# Designing a minibinder against a dual OB-containing domain-containing protein

Target sequence: MDVIIVSKTHMSNAACVGGILANGRFVRLLNSDGYNQDSDTDLEVGDVFTITFSERTDKRPPHVEDILVYSLEHKFSFPSIEKMVDYLTVKLKVRIWKGSPDILFDGKLNWTNSGSGYINEENGICKNSVGFWISDRDLTKKIFYDKTRYNYPNTNGWRSLPFVGYGNAVENIPAGTLMRVSLARWWDTNGTTEERCSLQLSGWYGLPEPDTKNEEEEDDLPF

Starting minibinder: MRDPYDPPNGEYSESDFFTFLDSIIELIEEQGMSKDAAIESLRGLPRVTPAMVAEARRIFGKQ

Folding the sequences together gives this model.
């Protein structure tokens, strides 16, 4: 079956790879041993592969997207991210949540006082752990404790999503931009008996890279 | 089969680290804990690695 690669995030020795199957289904591409792809994997966003795979049998909802990939053959690459997005939205008509963050994940998100979203067992578990989102408002970058978040203006303050992707963070994500959101794995986040799956922003499509001309100054280098 | 989100030994994902940070912030802001006490109370959780603790101490030590 064909898969479109739509997400790649790196750890030092591994890559978390997300895709869309030809039937519009969201998947996470594990290797045949059930681990994340190697960090040097040939899978890149915008690629189409023909794959053979099996379902992971011990999935815990809402994390239902995992597949074990046994064979990969590159078929073609989209000439641009814009062409990939057009195919996903026009041809495959993949599900896209449109509106405020409150509609994400079947409307089952809970929110902390500081504006972080999460799923718990008590309020109900959504059907899936990844999806596409088009916000009805701009999201603004905020640095909070040295980490990048994107804030959505809400009547009682902000809905705040941590940015867990790689690459240069933009200052503003305009309303109408296609984004990818995800739920973190189940976690007892503060030593309570309640486990949560935290809402996170994985990335976006079709925005220009931030202007790098200011980086001609050597004092911006991280080393 | 182990959790496919488990990183290699001694490493952590950005997803896990943000979950850990949000837990620390909630203890500070909701329960009035000090930064050091909040980090120490969570360091024993199964998915919290020494590298995560060290990075959290660096981030909150700037404050």
């Amino acid at each position: 079956m064909d898969v479109i690669i739509v997400s790649k995030t790196h750890m030092s020795n591994a890559a978390c790879v997300g895709g869309i199957l030809a039937n519009g289904r969201f998947v996470r591409l594990l290797n045949s041993d059930g681990y994340n792809q190697d960090s040097d994997t040939d899978l890149e966003v915008g690629d189409v592969f023909t794959i053979t795979f099996s379902e992971r049998t011990d999935k815990r909802p809402p994390h239902v997207e995992d597949i074990l990939v046994y064979s990969l053959e590159h078929k073609f690459s989209f000439p641009s991210i814009e062409k990939m997005v057009d195919y996903l939205t026009v041809k495959l008509k993949v599900r896209i949540w449109k509106g405020s963050p409150d509609i994400l994940f079947d409307g089952k998100l809970n929110w902390t006082n500081s504006g972080s979203g999460y799923i718990n067992e008590e309020n109900g578990i959504c059907k899936n752990s990844v999806g596409f989102w088009i916000s009805d408002r701009d999201l603004t970058k905020k640095i909070f404790y040295d980490k990048t978040r994107y804030n959505y203006p809400n009547t009682n303050g902000w809905r705040s999503l941590p940015f867990v992707g790689y690459g240069n963070a933009v200052e503003n994500i305009p309303a109408g931009t296609l984004m990818r959101v995800s739920l973190a794995r189940w976690w007892d986040t503060n030593g309570t008996t309640e486990e949560r799956c935290s809402l996170q922003l994985s990335g976006w499509y079709g925005l220009p890279e931030p202007d790098t001309k200011n980086e001609e100054e050597e004092d911006d280098l991280p080393f | 089969m182990r959790d496919p989100y488990d990183p290699p030994n001694g490493e952590y994902s950005e997803s896990d680290f943000f979950t850990f940070l949000d837990s620390i912030i909630e203890l500070i802001e909701e329960q009035g804990m000090s930064k050091d006490a909040a980090i120490e109370s969570l360091r024993g959780l199964p998915r919290v690695t020494p590298a995560m603790v060290a990075e959290a101490r660096r981030i909150f030590g700037k404050q």

All structures and binding effects here come from computational prediction, not laboratory measurement.

## 1. R47I+I59F

Q: What does R47I+I59F do to the starting binder?

A: The modelled interface deteriorates, and the start remains the running best. Loop residue I47 still rests against target R185 and W187, removing a positive charge near R185 but losing a hydrogen bond to target W186's backbone. In helix 3, F59 extends its contacts from target Y145 to F144 and K147. The lost bond or added bulk may be responsible.

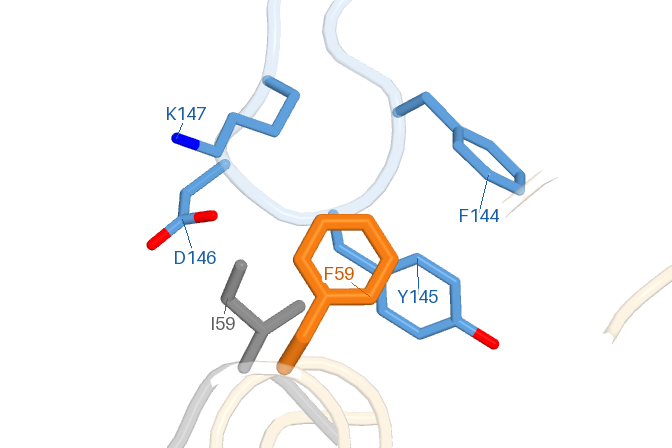
I59F beside target F144, Y145, D146 and K147, with the old side chain gray, the new orange and target residues blue. Dashes in these pictures mark polar contacts in a single prediction; the text goes by what most predictions agree on, which may be fewer bonds.

## 2. S15D+E26R

Q: How does S15D+E26R, in helix 1, fare?

A: The modelled interface deteriorates sharply, leaving no reliable pose. Binder S15 hydrogen-bonds to target Q200, and binder E26 forms a salt bridge with target R196. Reversing that charge plausibly turns attraction into repulsion, though S15D could also contribute.

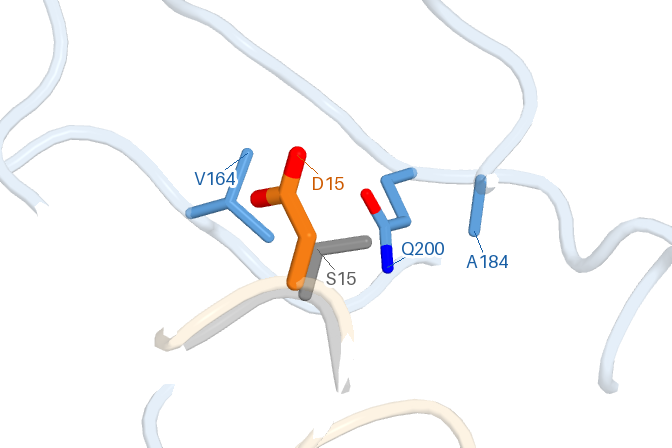
S15D with target V164, A184 and Q200.

## 3. L27R+F60L

Q: What follows from L27R+F60L?

A: The modelled interface is essentially unchanged, so neither mutation is kept. Position 27, in helix 1, only grazes the target around N190 before and after. In helix 3, leucine lies against target Y145 as phenylalanine does, suggesting that an aromatic ring is optional.

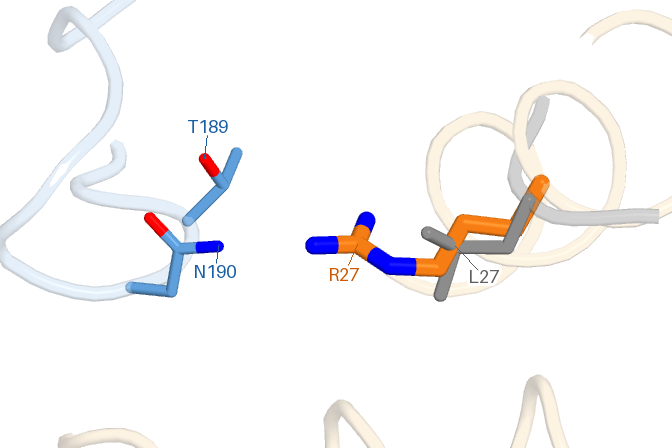
L27R near target T189 and N190.

## 4. M1L+E11Q

Q: Does the loop mutant M1L+E11Q make a difference?

A: The modelled interface holds about level, and the start stays. L1 loses a faint contact with target D58, while Q11 gives up the hydrogen bond to target S12. Both contacts appear dispensable.

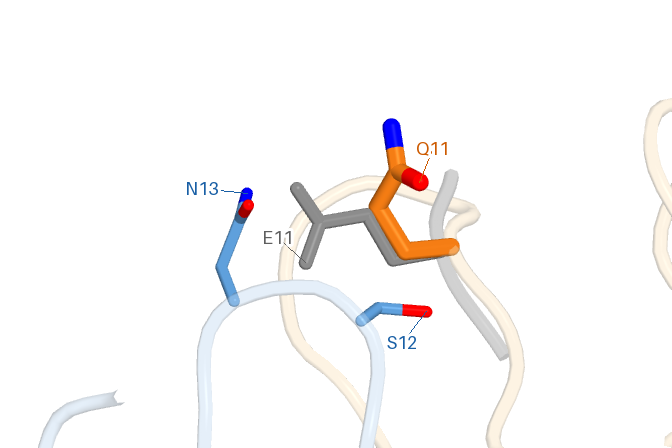
E11Q beside target S12 and N13.

## 5. E11N+F18L

Q: What about E11N+F18L?

A: The modelled interface hardly changes, and the mutant is set aside. N11 also loses the bond to target S12. In helix 1, L18 retains phenylalanine's contacts with target K147, P162 and V164, so a smaller hydrophobic side chain seems adequate.

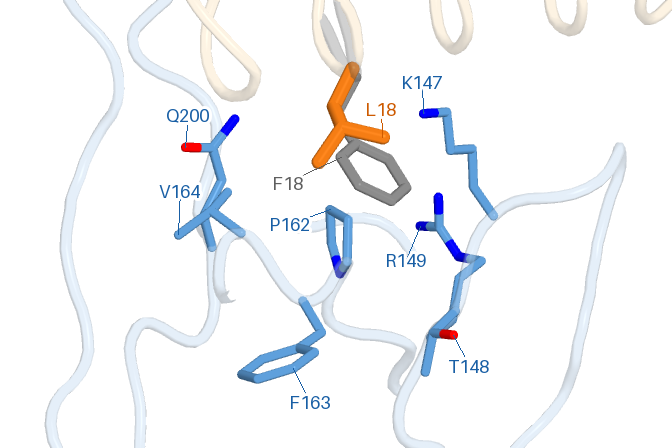
F18L among target residues including K147, P162 and V164.

## 6. E14Q+F60D

Q: How does the binder respond to E14Q+F60D?

A: The modelled interface deteriorates severely, with no dependable pose. Glutamine removes the charge behind the salt bridge from helix 1 to target K147. Aspartate replaces the hydrophobic partner of target Y145 with a short, charged group. Either could be costly.

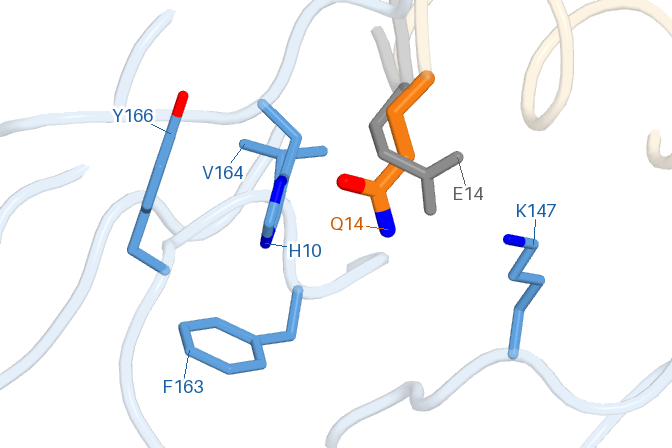
E14Q near target residues including K147 and V164.

## 7. Y5D+R47Y

Q: What happens with Y5D+R47Y, both in loops?

A: The modelled interface improves, making this the running best. D5 turns tyrosine's hydrogen bond with target R28 into a salt bridge. Y47 keeps contact with target R185 and W187 without placing a positive charge beside R185. Both mutations plausibly suit this arginine-rich patch, though their shares are unknown. Y47 also lacks the bond to target W186, so that loss alone is unlikely to explain mutant 1.

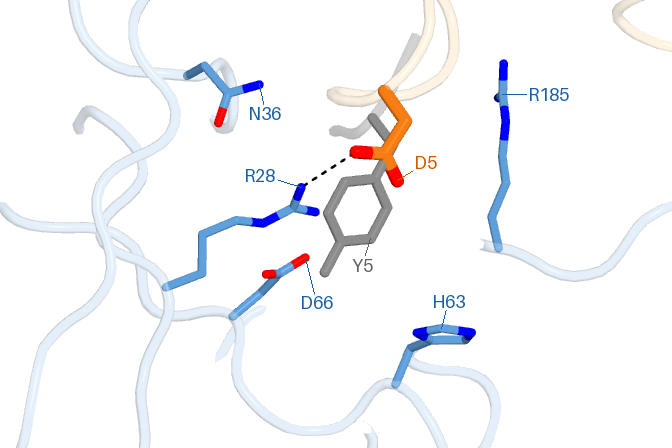
Y5D with target residues including R28 and R185.

## 8. P46A+F60Y

Q: Where does P46A+F60Y take the running best?

A: The modelled interface deteriorates, and both mutations are dropped. Loop position 46 still brushes target W187, and Y60 still meets target Y145, although binder I25 loses touch with that ring. The contacts explain little; a looser loop or the added hydroxyl might matter.

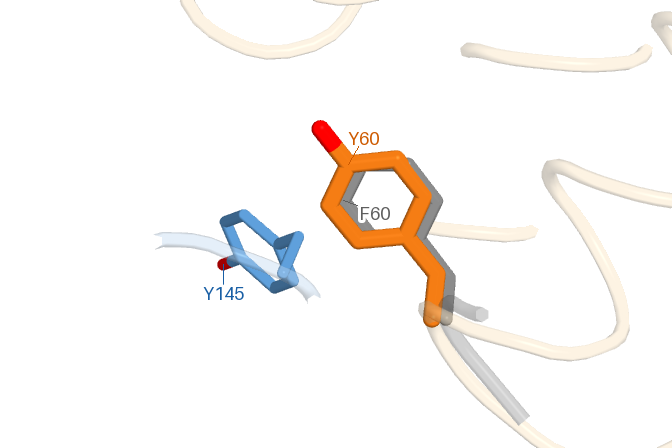
F60Y beside target Y145.

## 9. P4E+P46K

Q: What comes of replacing two loop prolines with P4E+P46K?

A: The modelled interface deteriorates greatly, and the binder adopts a different pose. Binder P4 nestles against target L30 and R56, with a backbone hydrogen bond to target N36; E4 makes no lasting contact. K46 only skims target D188 and N190. Proline restricts the backbone, so both loops may lose useful rigidity.

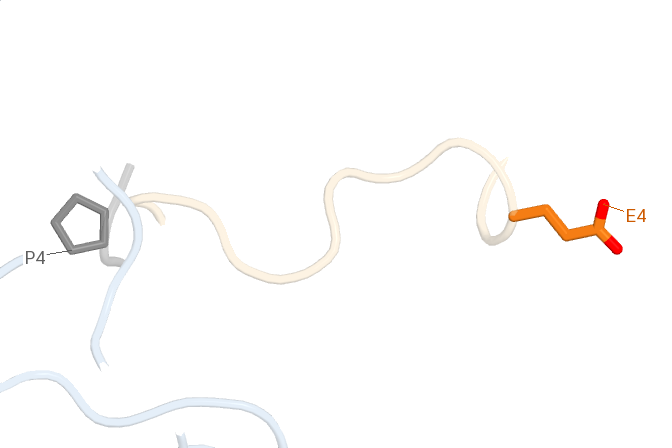
P4E, with the old binder overlaid on the new pose and no target residue close enough to draw.

## 10. E11R+F60M

Q: How does E11R+F60M compare?

A: The modelled interface improves, and this becomes the running best. R11 trades the hydrogen bond to target S12 for a glancing contact, while M60 stays against target Y145. Flexible methionine may fit the ring better, but the contacts show no clear cause.

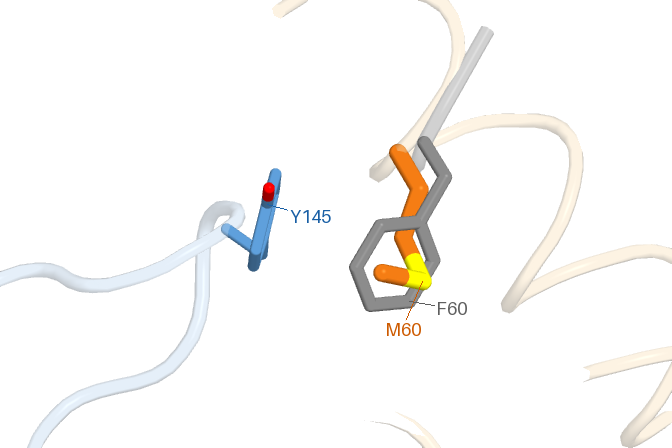
F60M beside target Y145.

## 11. D16E+Y47R

Q: What is the effect of D16E+Y47R?

A: The modelled interface deteriorates steeply, so D16 and Y47 stay. In helix 1, the longer E16 still touches target W187 but loses the salt bridge to target R185. R47 regains its bond to target W186, yet binder D3, D5 and D6 lose their bridges to target R185 and R28. The paired mutations seem to unsettle this whole charge network.

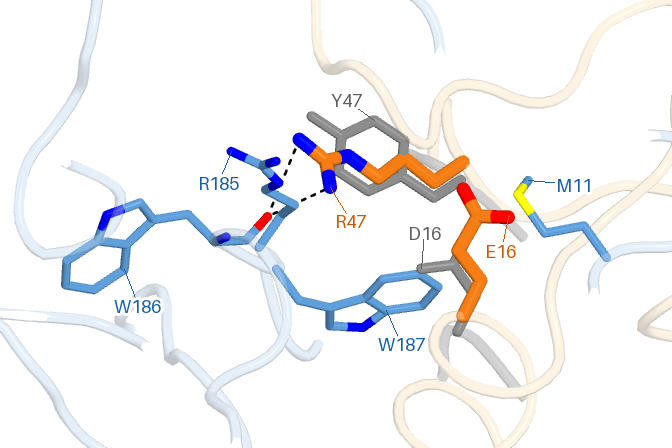
Y47R and D16E with target M11, R185, W186 and W187.

## 12. R2P+T19S

Q: What does R2P+T19S bring?

A: The modelled interface improves, and both mutations join the running best. Loop residue P2 keeps contact with target Y35, adding target G34 and a backbone hydrogen bond to target R56. In helix 1, S19 remains against target W187, which gains a hydrogen bond from binder S23. Proline may steady the N-terminus, while serine may leave more room for the tryptophan.

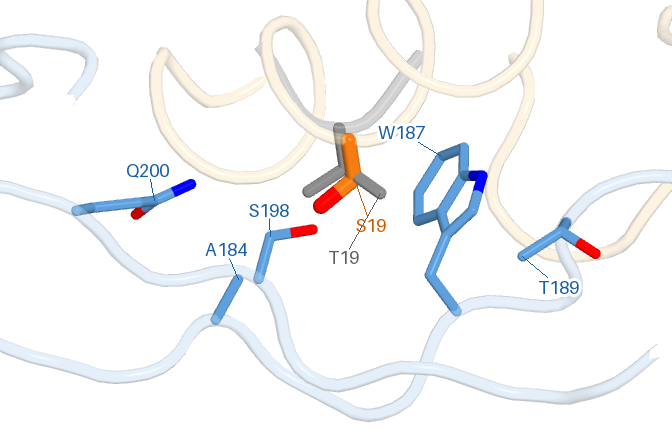
T19S with target residues including W187 and T189.

## 13. E30N+S41R

Q: Does E30N+S41R change the picture?

A: The modelled interface stays much the same, and neither mutation is adopted. In helix 1, N30 loses the hydrogen bond to target N113. In helix 2, R41 just reaches target N190 and T192, where serine has no steady partner. Both positions look peripheral.

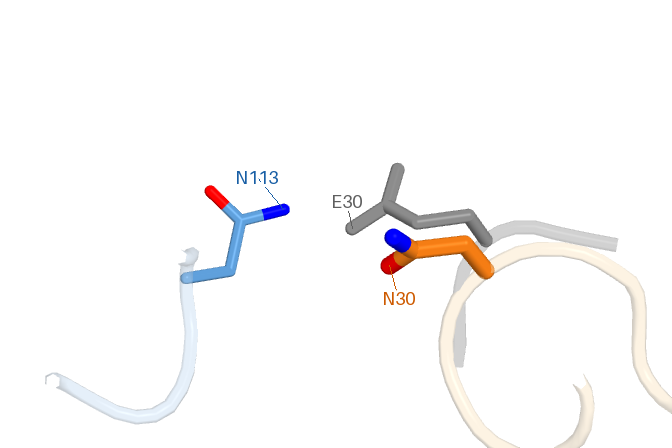
E30N beside target N113.

## 14. R43K+P46K

Q: How does R43K+P46K turn out?

A: The modelled interface deteriorates drastically, and no pose is trustworthy. Binder R43, in helix 2, has no stable target contact, and P46 only brushes target W187 and D188. Every mutant replacing P46 so far fares worse, suggesting a role in loop shape, though it is never changed alone.

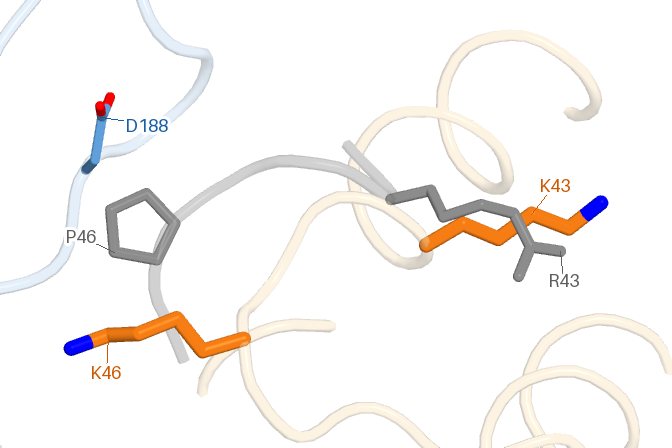
P46K and R43K near target D188, with the mutant overlaid on the earlier design's pose.

## 15. E14Q+M60R

Q: What results from E14Q+M60R?

A: The modelled interface deteriorates heavily, and the mutant is discarded. Q14 touches target V164 but loses the salt bridge to target K147. R60 leaves target Y145 for a salt bridge with target D146, evidently insufficient compensation. As in mutant 6, E14Q accompanies a charge at position 60, so their effects remain entangled.

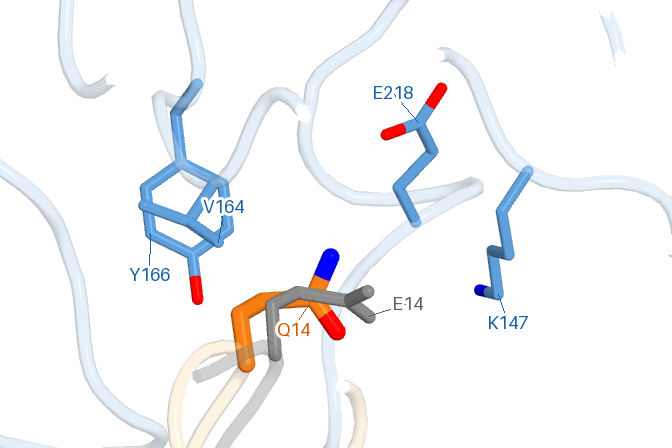
E14Q with target residues including K147 and V164.

## 16. S19T+E29D

Q: What does S19T+E29D do in helix 1?

A: The modelled interface deteriorates, leaving the running best in place. Position 29 barely reaches target S114 either way. T19 still meets target W187, but binder S23 loses its hydrogen bond to that ring. This mirrors mutant 12 and suggests that threonine's methyl group interferes, although aspartate could also weaken the helix.

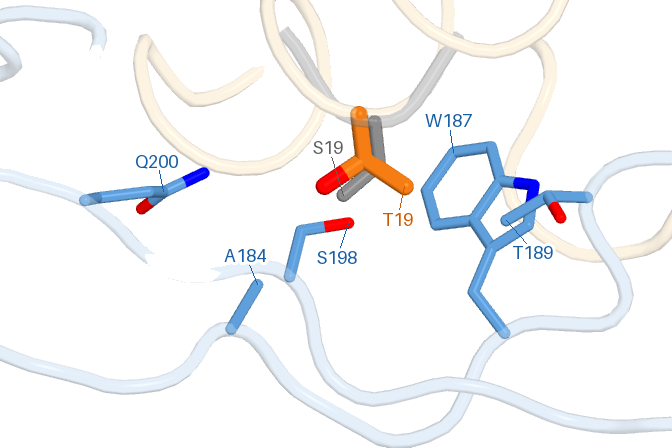
S19T with target residues including W187 and T189.

## What this target wants

The best design overall is mutant 12, carrying R2P+Y5D+E11R+T19S+R47Y+F60M. Its modelled interface is confidently predicted and greatly improved over the start.

Final minibinder: MPDPDDPPNGRYSESDFFSFLDSIIELIEEQGMSKDAAIESLRGLPYVTPAMVAEARRIMGKQ

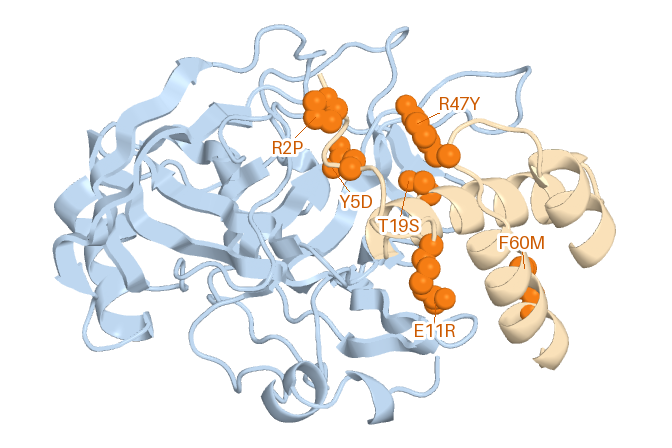
The whole final complex, with the target pale blue, the binder pale orange and side chains differing from the start as orange spheres.

The predictions favor acidic binder residues facing the target's positive charges: D3, D6 and D16 at R185, D5 at R28, E14 at K147 and E26 at R196. Around target W187, they favor binder Y47, hydrophobic F20, V48 and M52, and small S19 and S23. Binder position 18 accepts phenylalanine or leucine, and position 60 suits a hydrophobic partner for target Y145, with methionine in the best design. Binder S15 supplies hydrogen bonds to target Q200, while prolines 2, 4 and 46 probably shape the loops.

Because mutations come in pairs, individual preferences remain inferences. The predictions argue against removing those salt bridges, replacing P4 or P46, restoring arginine at 47 or placing a charge at 60. Binder positions 1, 11, 27, 30 and 41 appear more forgiving.